The starting design was a 119-residue nanobody, modelled against the strands of a DUF1905 domain-containing protein from Sulfolobales.

Target sequence: MMELQQVVIPKITVSKMRKKSGELYYTYLPQSFTAYLEGKKWNVIATVNDKEVPLGPRSPFRHGRNLIITLPLAYKDLWESLLGKEIDLIFLKI

Starting design: QVQLQESGGGLVQAGGSLRLSCAASGYTGDIFVRAWYRQAPGKEREFVAAILRSGTTFYADSVKGRFTISRDNAKNTVYLQMNSLKPEDTAVYYCAALGLVSGENSNYWGQGTQVTVSS

A model of the two together, with the target as the first chain:
Amino acid sequence: MMELQQVVIPKITVSKMRKKSGELYYTYLPQSFTAYLEGKKWNVIATVNDKEVPLGPRSPFRHGRNLIITLPLAYKDLWESLLGKEIDLIFLKI
Amino acid sequence: QVQLQESGGGLVQAGGSLRLSCAASGYTGDIFVRAWYRQAPGKEREFVAAILRSGTTFYADSVKGRFTISRDNAKNTVYLQMNSLKPEDTAVYYCAALGLVSGENSNYWGQGTQVTVSS
């Protein structure tokens, strides 16, 4: 069975949660991609209104029953402006 | 529908150079990423380099400074210039493309070209 090396996930919602250590920005990853994405490290790029925002290397992790990927705080103001709105994420396996 | 064809593989001595080409045919307007991957016998396929629609490039740490990905949009072709080759670069090299067709994730792969680096 061939392992997924690259994928684009369109129309994924930007969310925020508040933790004791501060704010966490993230997206839930669709269940259909969980088996392909979990347990691997990816170069991740967000596409926002056709502009590419490299997020750097990231690994998805479990939060409850869901797989999520975090969005780097270096772009905090961007994520705040996009809360509840949709972005596309490009995943390139490392 | 996109088809990809690699060329330029071969046998080269350590320290040498090789340039791979990946010609695409069909409609490529929905392609966001053109990339190179490689697979050595008994190992998992691994990322080598990518170029985004914007021209932004990414490289695996093991090839940074030695390999350069580039493209010629007029020929619908992506290149991988490989310099300072090492025996550990020996692998089948695959070109790949990633996009959305009618909102659905679409992956395209070439059939691969062998690169063998002798010590």

All structures and binding outcomes here were computed rather than measured. Numbering is sequential along each chain, not by an antibody scheme.

The binder's CDR3 ran along target Gln6 to Pro10, with Leu98 and Leu100 supplying nonpolar contact and Ala97, Asn105 and Asn107 making hydrogen bonds. In CDR1, Phe32 lay against target Val8, and Val33 against target Ile90 and Leu92. CDR2 covered target Ile45, Glu52 and Pro54. From the framework, Tyr37 and Trp109 met target Gln5, while Glu44 formed a salt bridge with target Lys93 close to the like charge of target Glu3.

## Mutant 1: V33T

The predicted binding call for V33T, in CDR1, was a loss. Threonine is about the size of valine but replaces a methyl with a hydroxyl. It hydrogen-bonded to target Gln6 and gave up valine's contact with target Ile90 and Leu92. Binder Phe47 and Leu98 gained contacts, but Tyr37 lost its hydrogen bonds to target Gln5 and Gln6. The hydrophobic patch probably suited a nonpolar side chain better, and Val33 was kept.

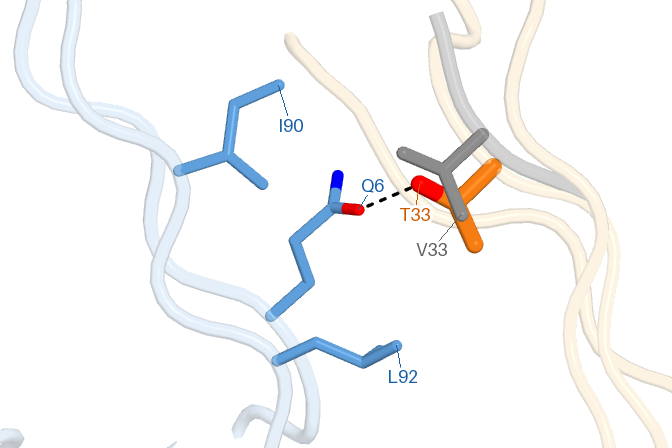
V33T with target Gln6, Ile90 and Leu92, showing the old side chain in gray, the new one in orange and target residues in blue. The close-ups each come from a single predicted structure, whose polar contacts are dashed; only those that persist from model to model count as bonds in the text.

## Mutant 2: R53N and A96K

The variant with R53N in CDR2 and A96K in CDR3 was predicted to engage the target far less strongly than the running best did. Binder Arg53 had only grazed target Glu52, and Ala96 had only grazed target Gln6. The mutant could not be placed reliably on the target, so the contacts did not explain the loss or assign it to either change. Both were dropped.

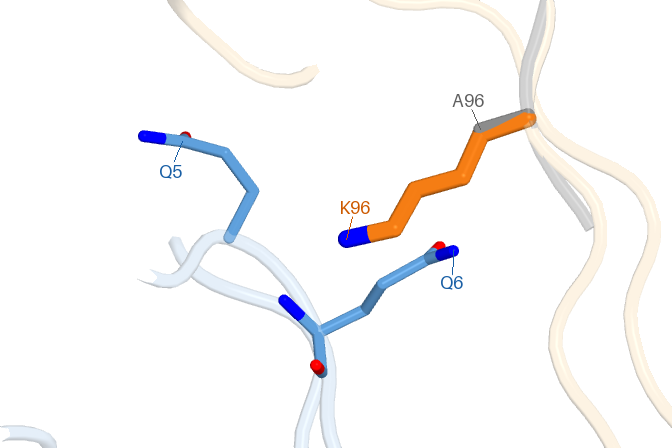
A96K, laid onto the earlier design's pose, with target Gln5 and Gln6.

## Mutant 3: N105R

Introducing N105R in CDR3 gave much looser predicted binding. Asn105 had rested against target Val7 and Val8 and hydrogen-bonded to the Val8 backbone. With arginine, no dependable bound arrangement emerged. A long, charged side chain may have fitted poorly so close to a nonpolar stretch of strand, and the change was discarded.

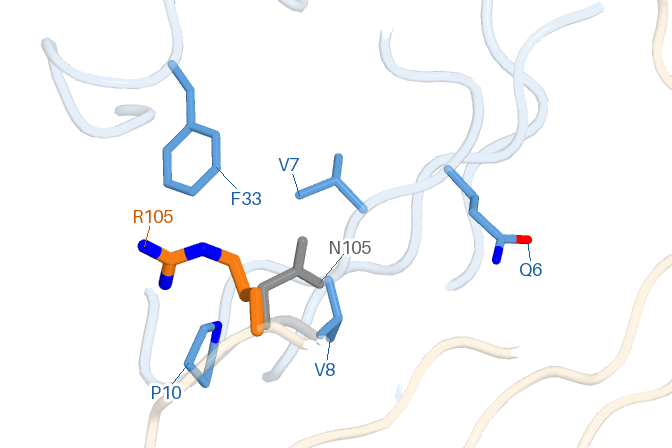
N105R with target Gln6, Val7, Val8, Pro10 and Phe33.

## Mutant 4: R53K and L98F

R53K in CDR2 with L98F in CDR3 was predicted to disfavor complex formation strongly. Binder Arg53 had been peripheral, whereas Leu98 had lain across target Gln6, Val7 and Val8. The mutant's position on the target was uncertain. A rigid aromatic ring might have crowded that strand, although this pair could not separate the two effects. Neither change was kept.

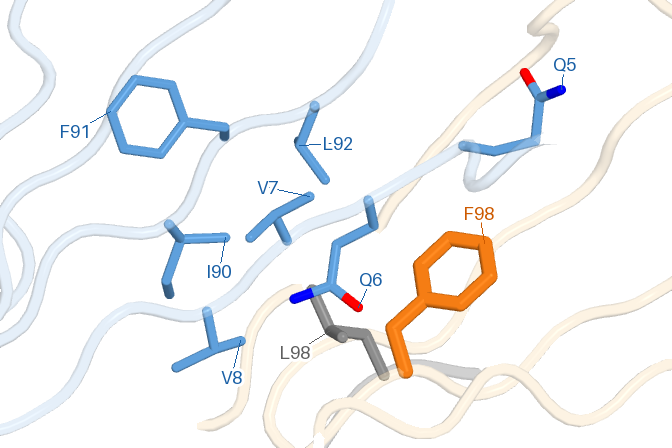
L98F with target Gln5 to Val8 and Ile90 to Leu92.

## Mutant 5: L98T and G99M

With L98T and G99M in CDR3, predicted binding went down. Thr98 traded leucine's coverage of target Gln6 to Val8 for a hydrogen bond to Gln6. Gly99 had brushed target Val8, and methionine found no lasting partner. The binder also lost Val33's contact with target Ile90, the Glu44 salt bridge and Ala97's backbone hydrogen bond. Reduced packing or the loss of glycine's flexibility could have been responsible, and the starting design remained the running best.

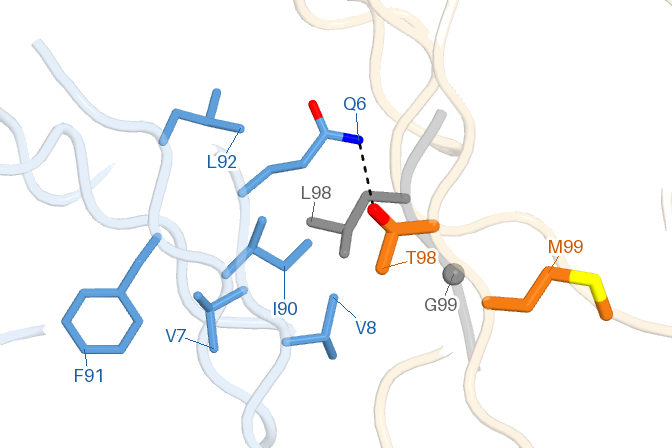
L98T and G99M with target Gln6 to Val8 and Ile90 to Leu92.

## Mutant 6: N105K

The computed call for N105K was a large loss. Where asparagine had bonded to the backbone of target Val8, lysine left the binder without a credible placement. Together with the arginine result, this suggested that long, positive side chains did not suit this CDR3 site. The change was dropped.

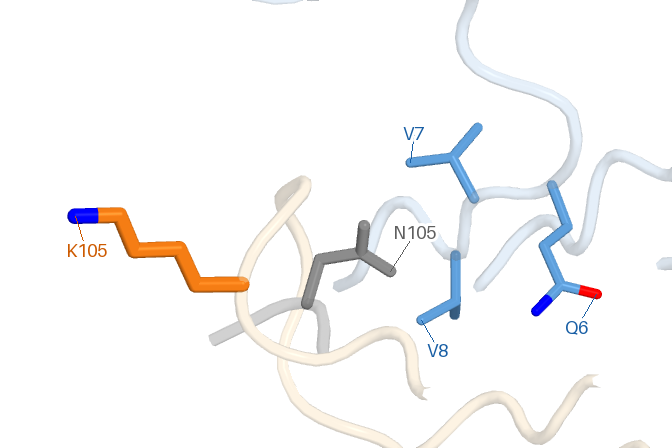
N105K, laid onto the earlier design's pose, with target Gln6, Val7 and Val8.

## Mutant 7: S54L

The S54L variant, changed in CDR2, was predicted to engage the target more strongly than the running best did. Serine had hydrogen-bonded to target Glu52. Leucine lay along target Asp50, Lys51 and Glu52 and bonded to Glu52 through its own backbone. Binder Thr56 also gained packing and a backbone hydrogen bond with that glutamate, while Asn105 lost contact with target Val7. The gain may have come from better seating of the CDR2 backbone around target Glu52. S54L was carried forward.

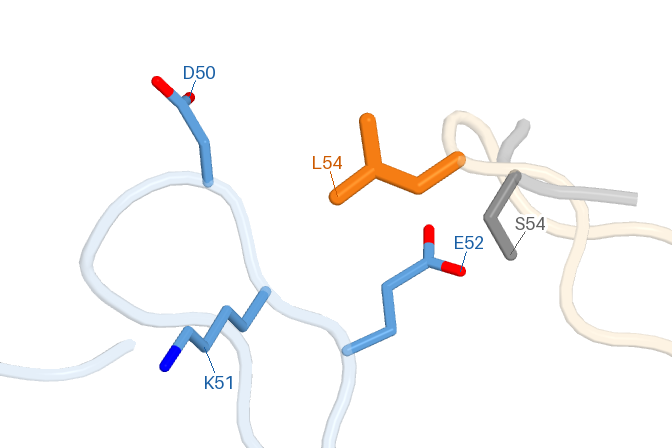
S54L with target Asp50, Lys51 and Glu52.

## Mutant 8: F58L and N105S

Introducing F58L in CDR2 and N105S in CDR3 gave much tighter predicted binding. Phe58 had touched target Ile45 and Pro54, and leucine kept Ile45 while exchanging Pro54 for Asn43. Ser105 preserved asparagine's contact with target Val8 and the hydrogen bond to its backbone. Binder Arg45 gained a backbone hydrogen bond to target Lys93. Smaller side chains of similar character may have let the surfaces settle together, but neither change could be credited alone. Both joined S54L in the running best.

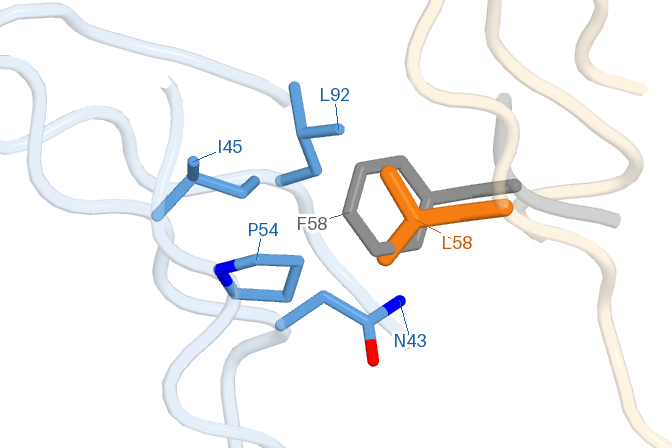
F58L with target Asn43, Ile45, Pro54 and Leu92.

## Mutant 9: G55A

G55A, in CDR2, was predicted to leave complex formation essentially unaffected. Glycine and alanine both made only glancing contact with target Glu52, so the added methyl apparently had little to act on. Gly55 stayed.

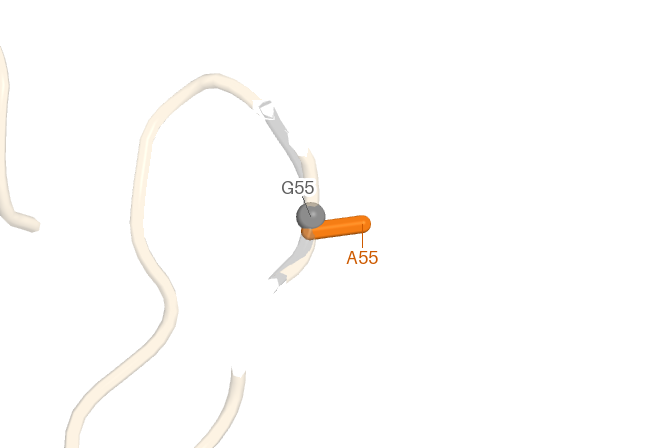
G55A, with no target residue close enough to be drawn.

## Mutant 10: L54R and A96Q

With L54R in CDR2 and A96Q in CDR3, modelled binding went down. Arg54 kept the backbone bond to target Glu52 and added a salt bridge and a hydrogen bond with Asp50, but lost leucine's contact with Lys51. Gln96, like alanine, hardly reached target Gln6. Binder Tyr37 left target Gln5 and picked up Leu4 and Lys93. That rearrangement may have outweighed the new salt bridge, though either change could have caused it. Neither was kept.

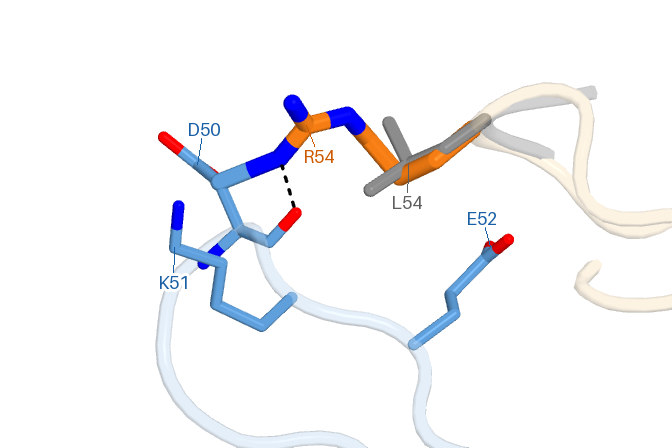
L54R with target Asp50, Lys51 and Glu52.

## Mutant 11: R53K

The predicted call for R53K alone was no change. In the running best, this CDR2 residue bonded to target Glu52 through its backbone, and lysine did the same. This pointed to L98F as the likelier cause of the loss in mutant 4, although the surrounding sequence had since changed. Arg53 was retained.

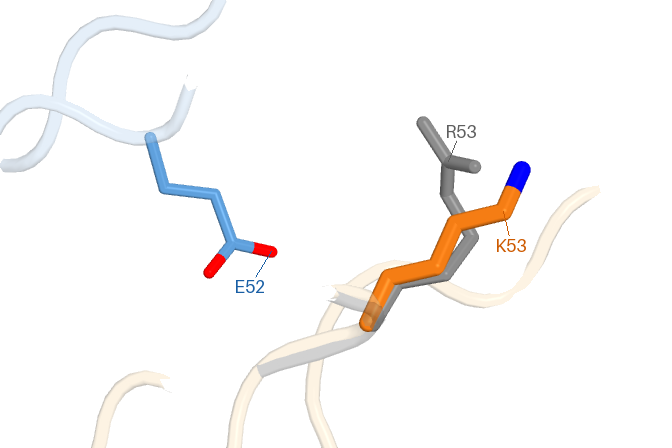
R53K with target Glu52.

## Mutant 12: N107T

The N107T variant, changed in CDR3, was predicted to engage the target about as strongly as the running best did. Asparagine's hydrogen bond to target Gln6 gave way to threonine resting against the same residue. The exchange appeared roughly even, and Asn107 stayed.

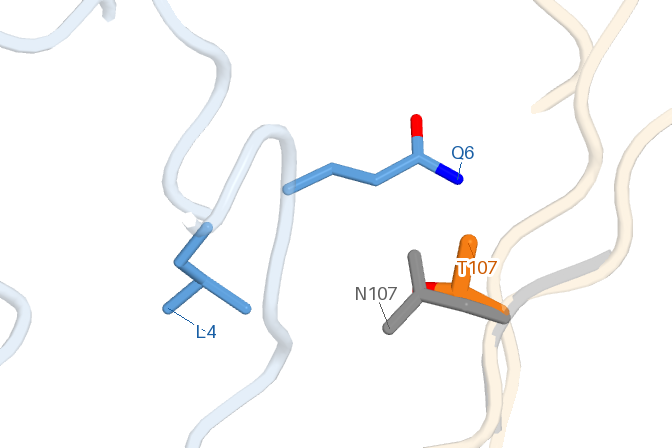
N107T with target Leu4 and Gln6.

## Mutant 13: L54G

Introducing L54G in CDR2 left predicted binding steady. Glycine lost leucine's packing along target Asp50 to Glu52 but kept the backbone hydrogen bond to Glu52. The earlier gain from S54L therefore probably owed more to backbone arrangement than to leucine's bulk. Leu54 remained in the running best.

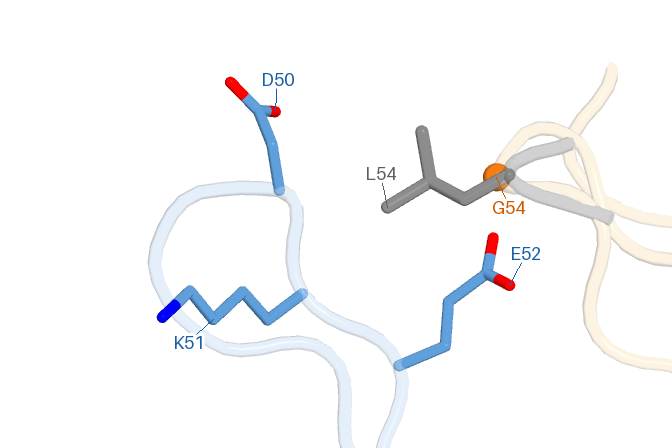
L54G with target Asp50, Lys51 and Glu52.

## Mutant 14: Y108I

Y108I, in CDR3, had no clear predicted effect on complex formation. Neither tyrosine nor isoleucine made sustained contact with the target. Binder Arg45 lost its backbone bond to target Lys93 at no evident cost, which suggested that this bond mattered little. The change was not carried forward.

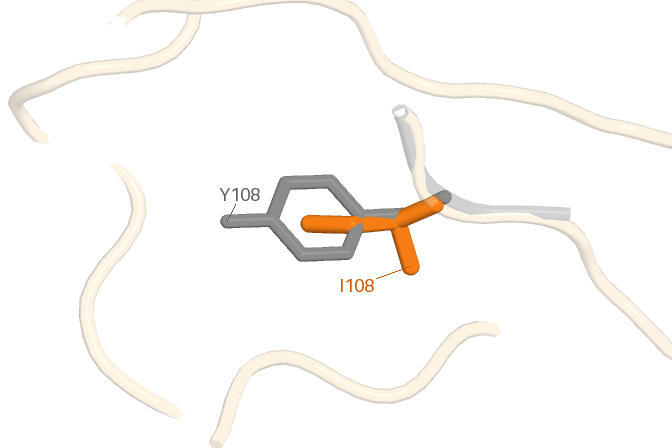
Y108I, with no target residue near enough to be drawn.

## Mutant 15: L100D and N107T

With L100D and N107T in CDR3, predicted binding fell sharply. Leu100 had covered target Val8 and Pro10, whereas aspartate held no stable contact. Thr107 bonded to the backbone of target Gln6 in place of asparagine's bond to that residue, and binder Ala97 and Arg45 lost their backbone bonds to the target. Because N107T alone had been neutral in the same design, L100D was the likely cause, plausibly because a carboxylate is costly to bury against nonpolar side chains. The pair was dropped.

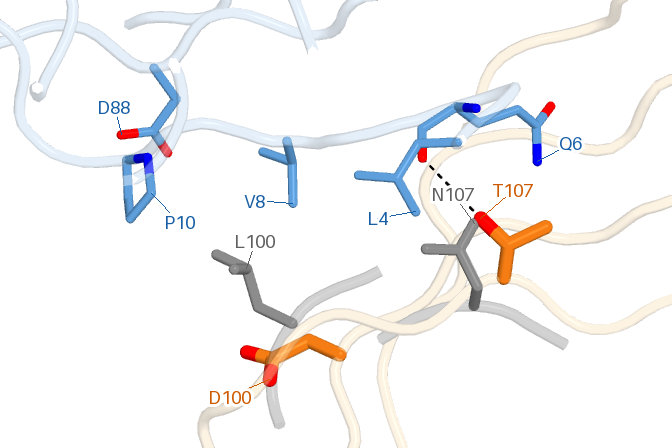
L100D and N107T with target Leu4, Gln6, Val8, Pro10 and Asp88.

## Mutant 16: F32L

The predicted binding call for F32L, in CDR1, was a gain. Phenylalanine had contacted target Val8, and leucine reached both Val8 and Ile90, although binder Arg45 lost its backbone bond to target Lys93. The branched aliphatic side chain probably fitted this hydrophobic patch better than the flat ring. F32L was carried forward.

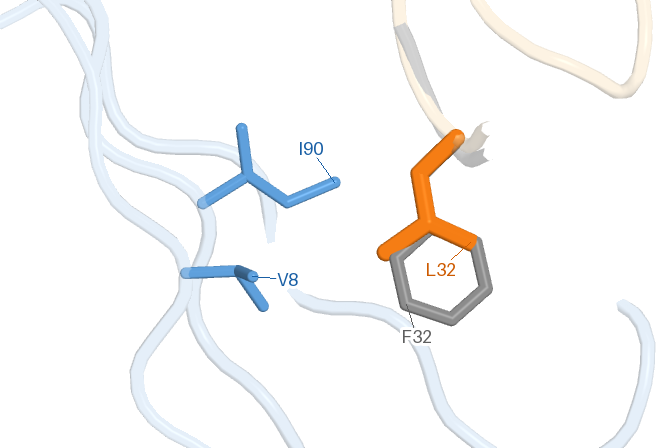
F32L with target Val8 and Ile90.

## The overall best design

The best design carried F32L, S54L, F58L and N105S. It was predicted to bind far better than the start, and its interface was modelled with confidence.

Final sequence: QVQLQESGGGLVQAGGSLRLSCAASGYTGDILVRAWYRQAPGKEREFVAAILRLGTTLYADSVKGRFTISRDNAKNTVYLQMNSLKPEDTAVYYCAALGLVSGESSNYWGQGTQVTVSS

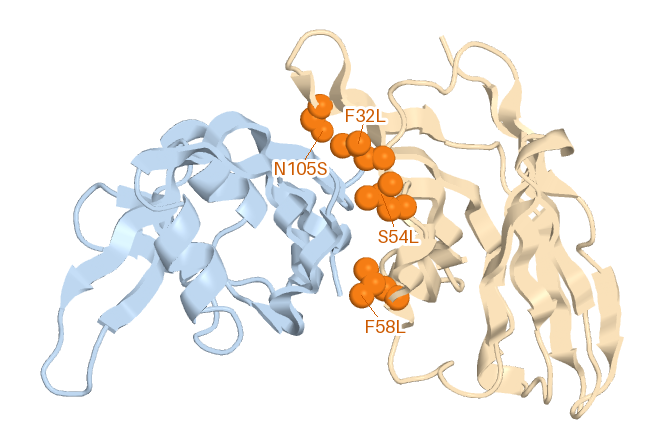
The whole final complex, with the target in pale blue, the binder in pale orange and the side chains that differ from the start as orange spheres.

## What this target wants from a binder

The predictions favored aliphatic side chains over the target's hydrophobic strands: binder Leu32 and Val33 on target Val8, Ile90 and Leu92, binder Leu98 and Leu100 along target Gln6 to Pro10, and binder Leu52 and Leu58 on target Ile45.

Around these, the favored designs kept hydrogen bonds from binder Tyr37, Ala97 and Asn107 to the target's Gln5 and Gln6 segment, and from a small polar residue at binder position 105 to the backbone of target Val8. Binder Glu44 paired with target Lys93, and the CDR2 backbone held target Glu52. Taken singly, lysine at binder position 53, glycine at 54, alanine at 55, threonine at 107 and isoleucine at 108 were tolerated.

The predictions argued against long, positive residues at binder position 105, polar threonine at 33 and, most likely, a negative charge at 100. Replacing Leu98 or enlarging Ala96 also looked risky, though these were tried only in paired changes. A new hydrogen bond or salt bridge did not improve predicted binding when established contacts along the target's Gln5 to Val8 stretch were disrupted as they were in mutants 1, 5 and 10.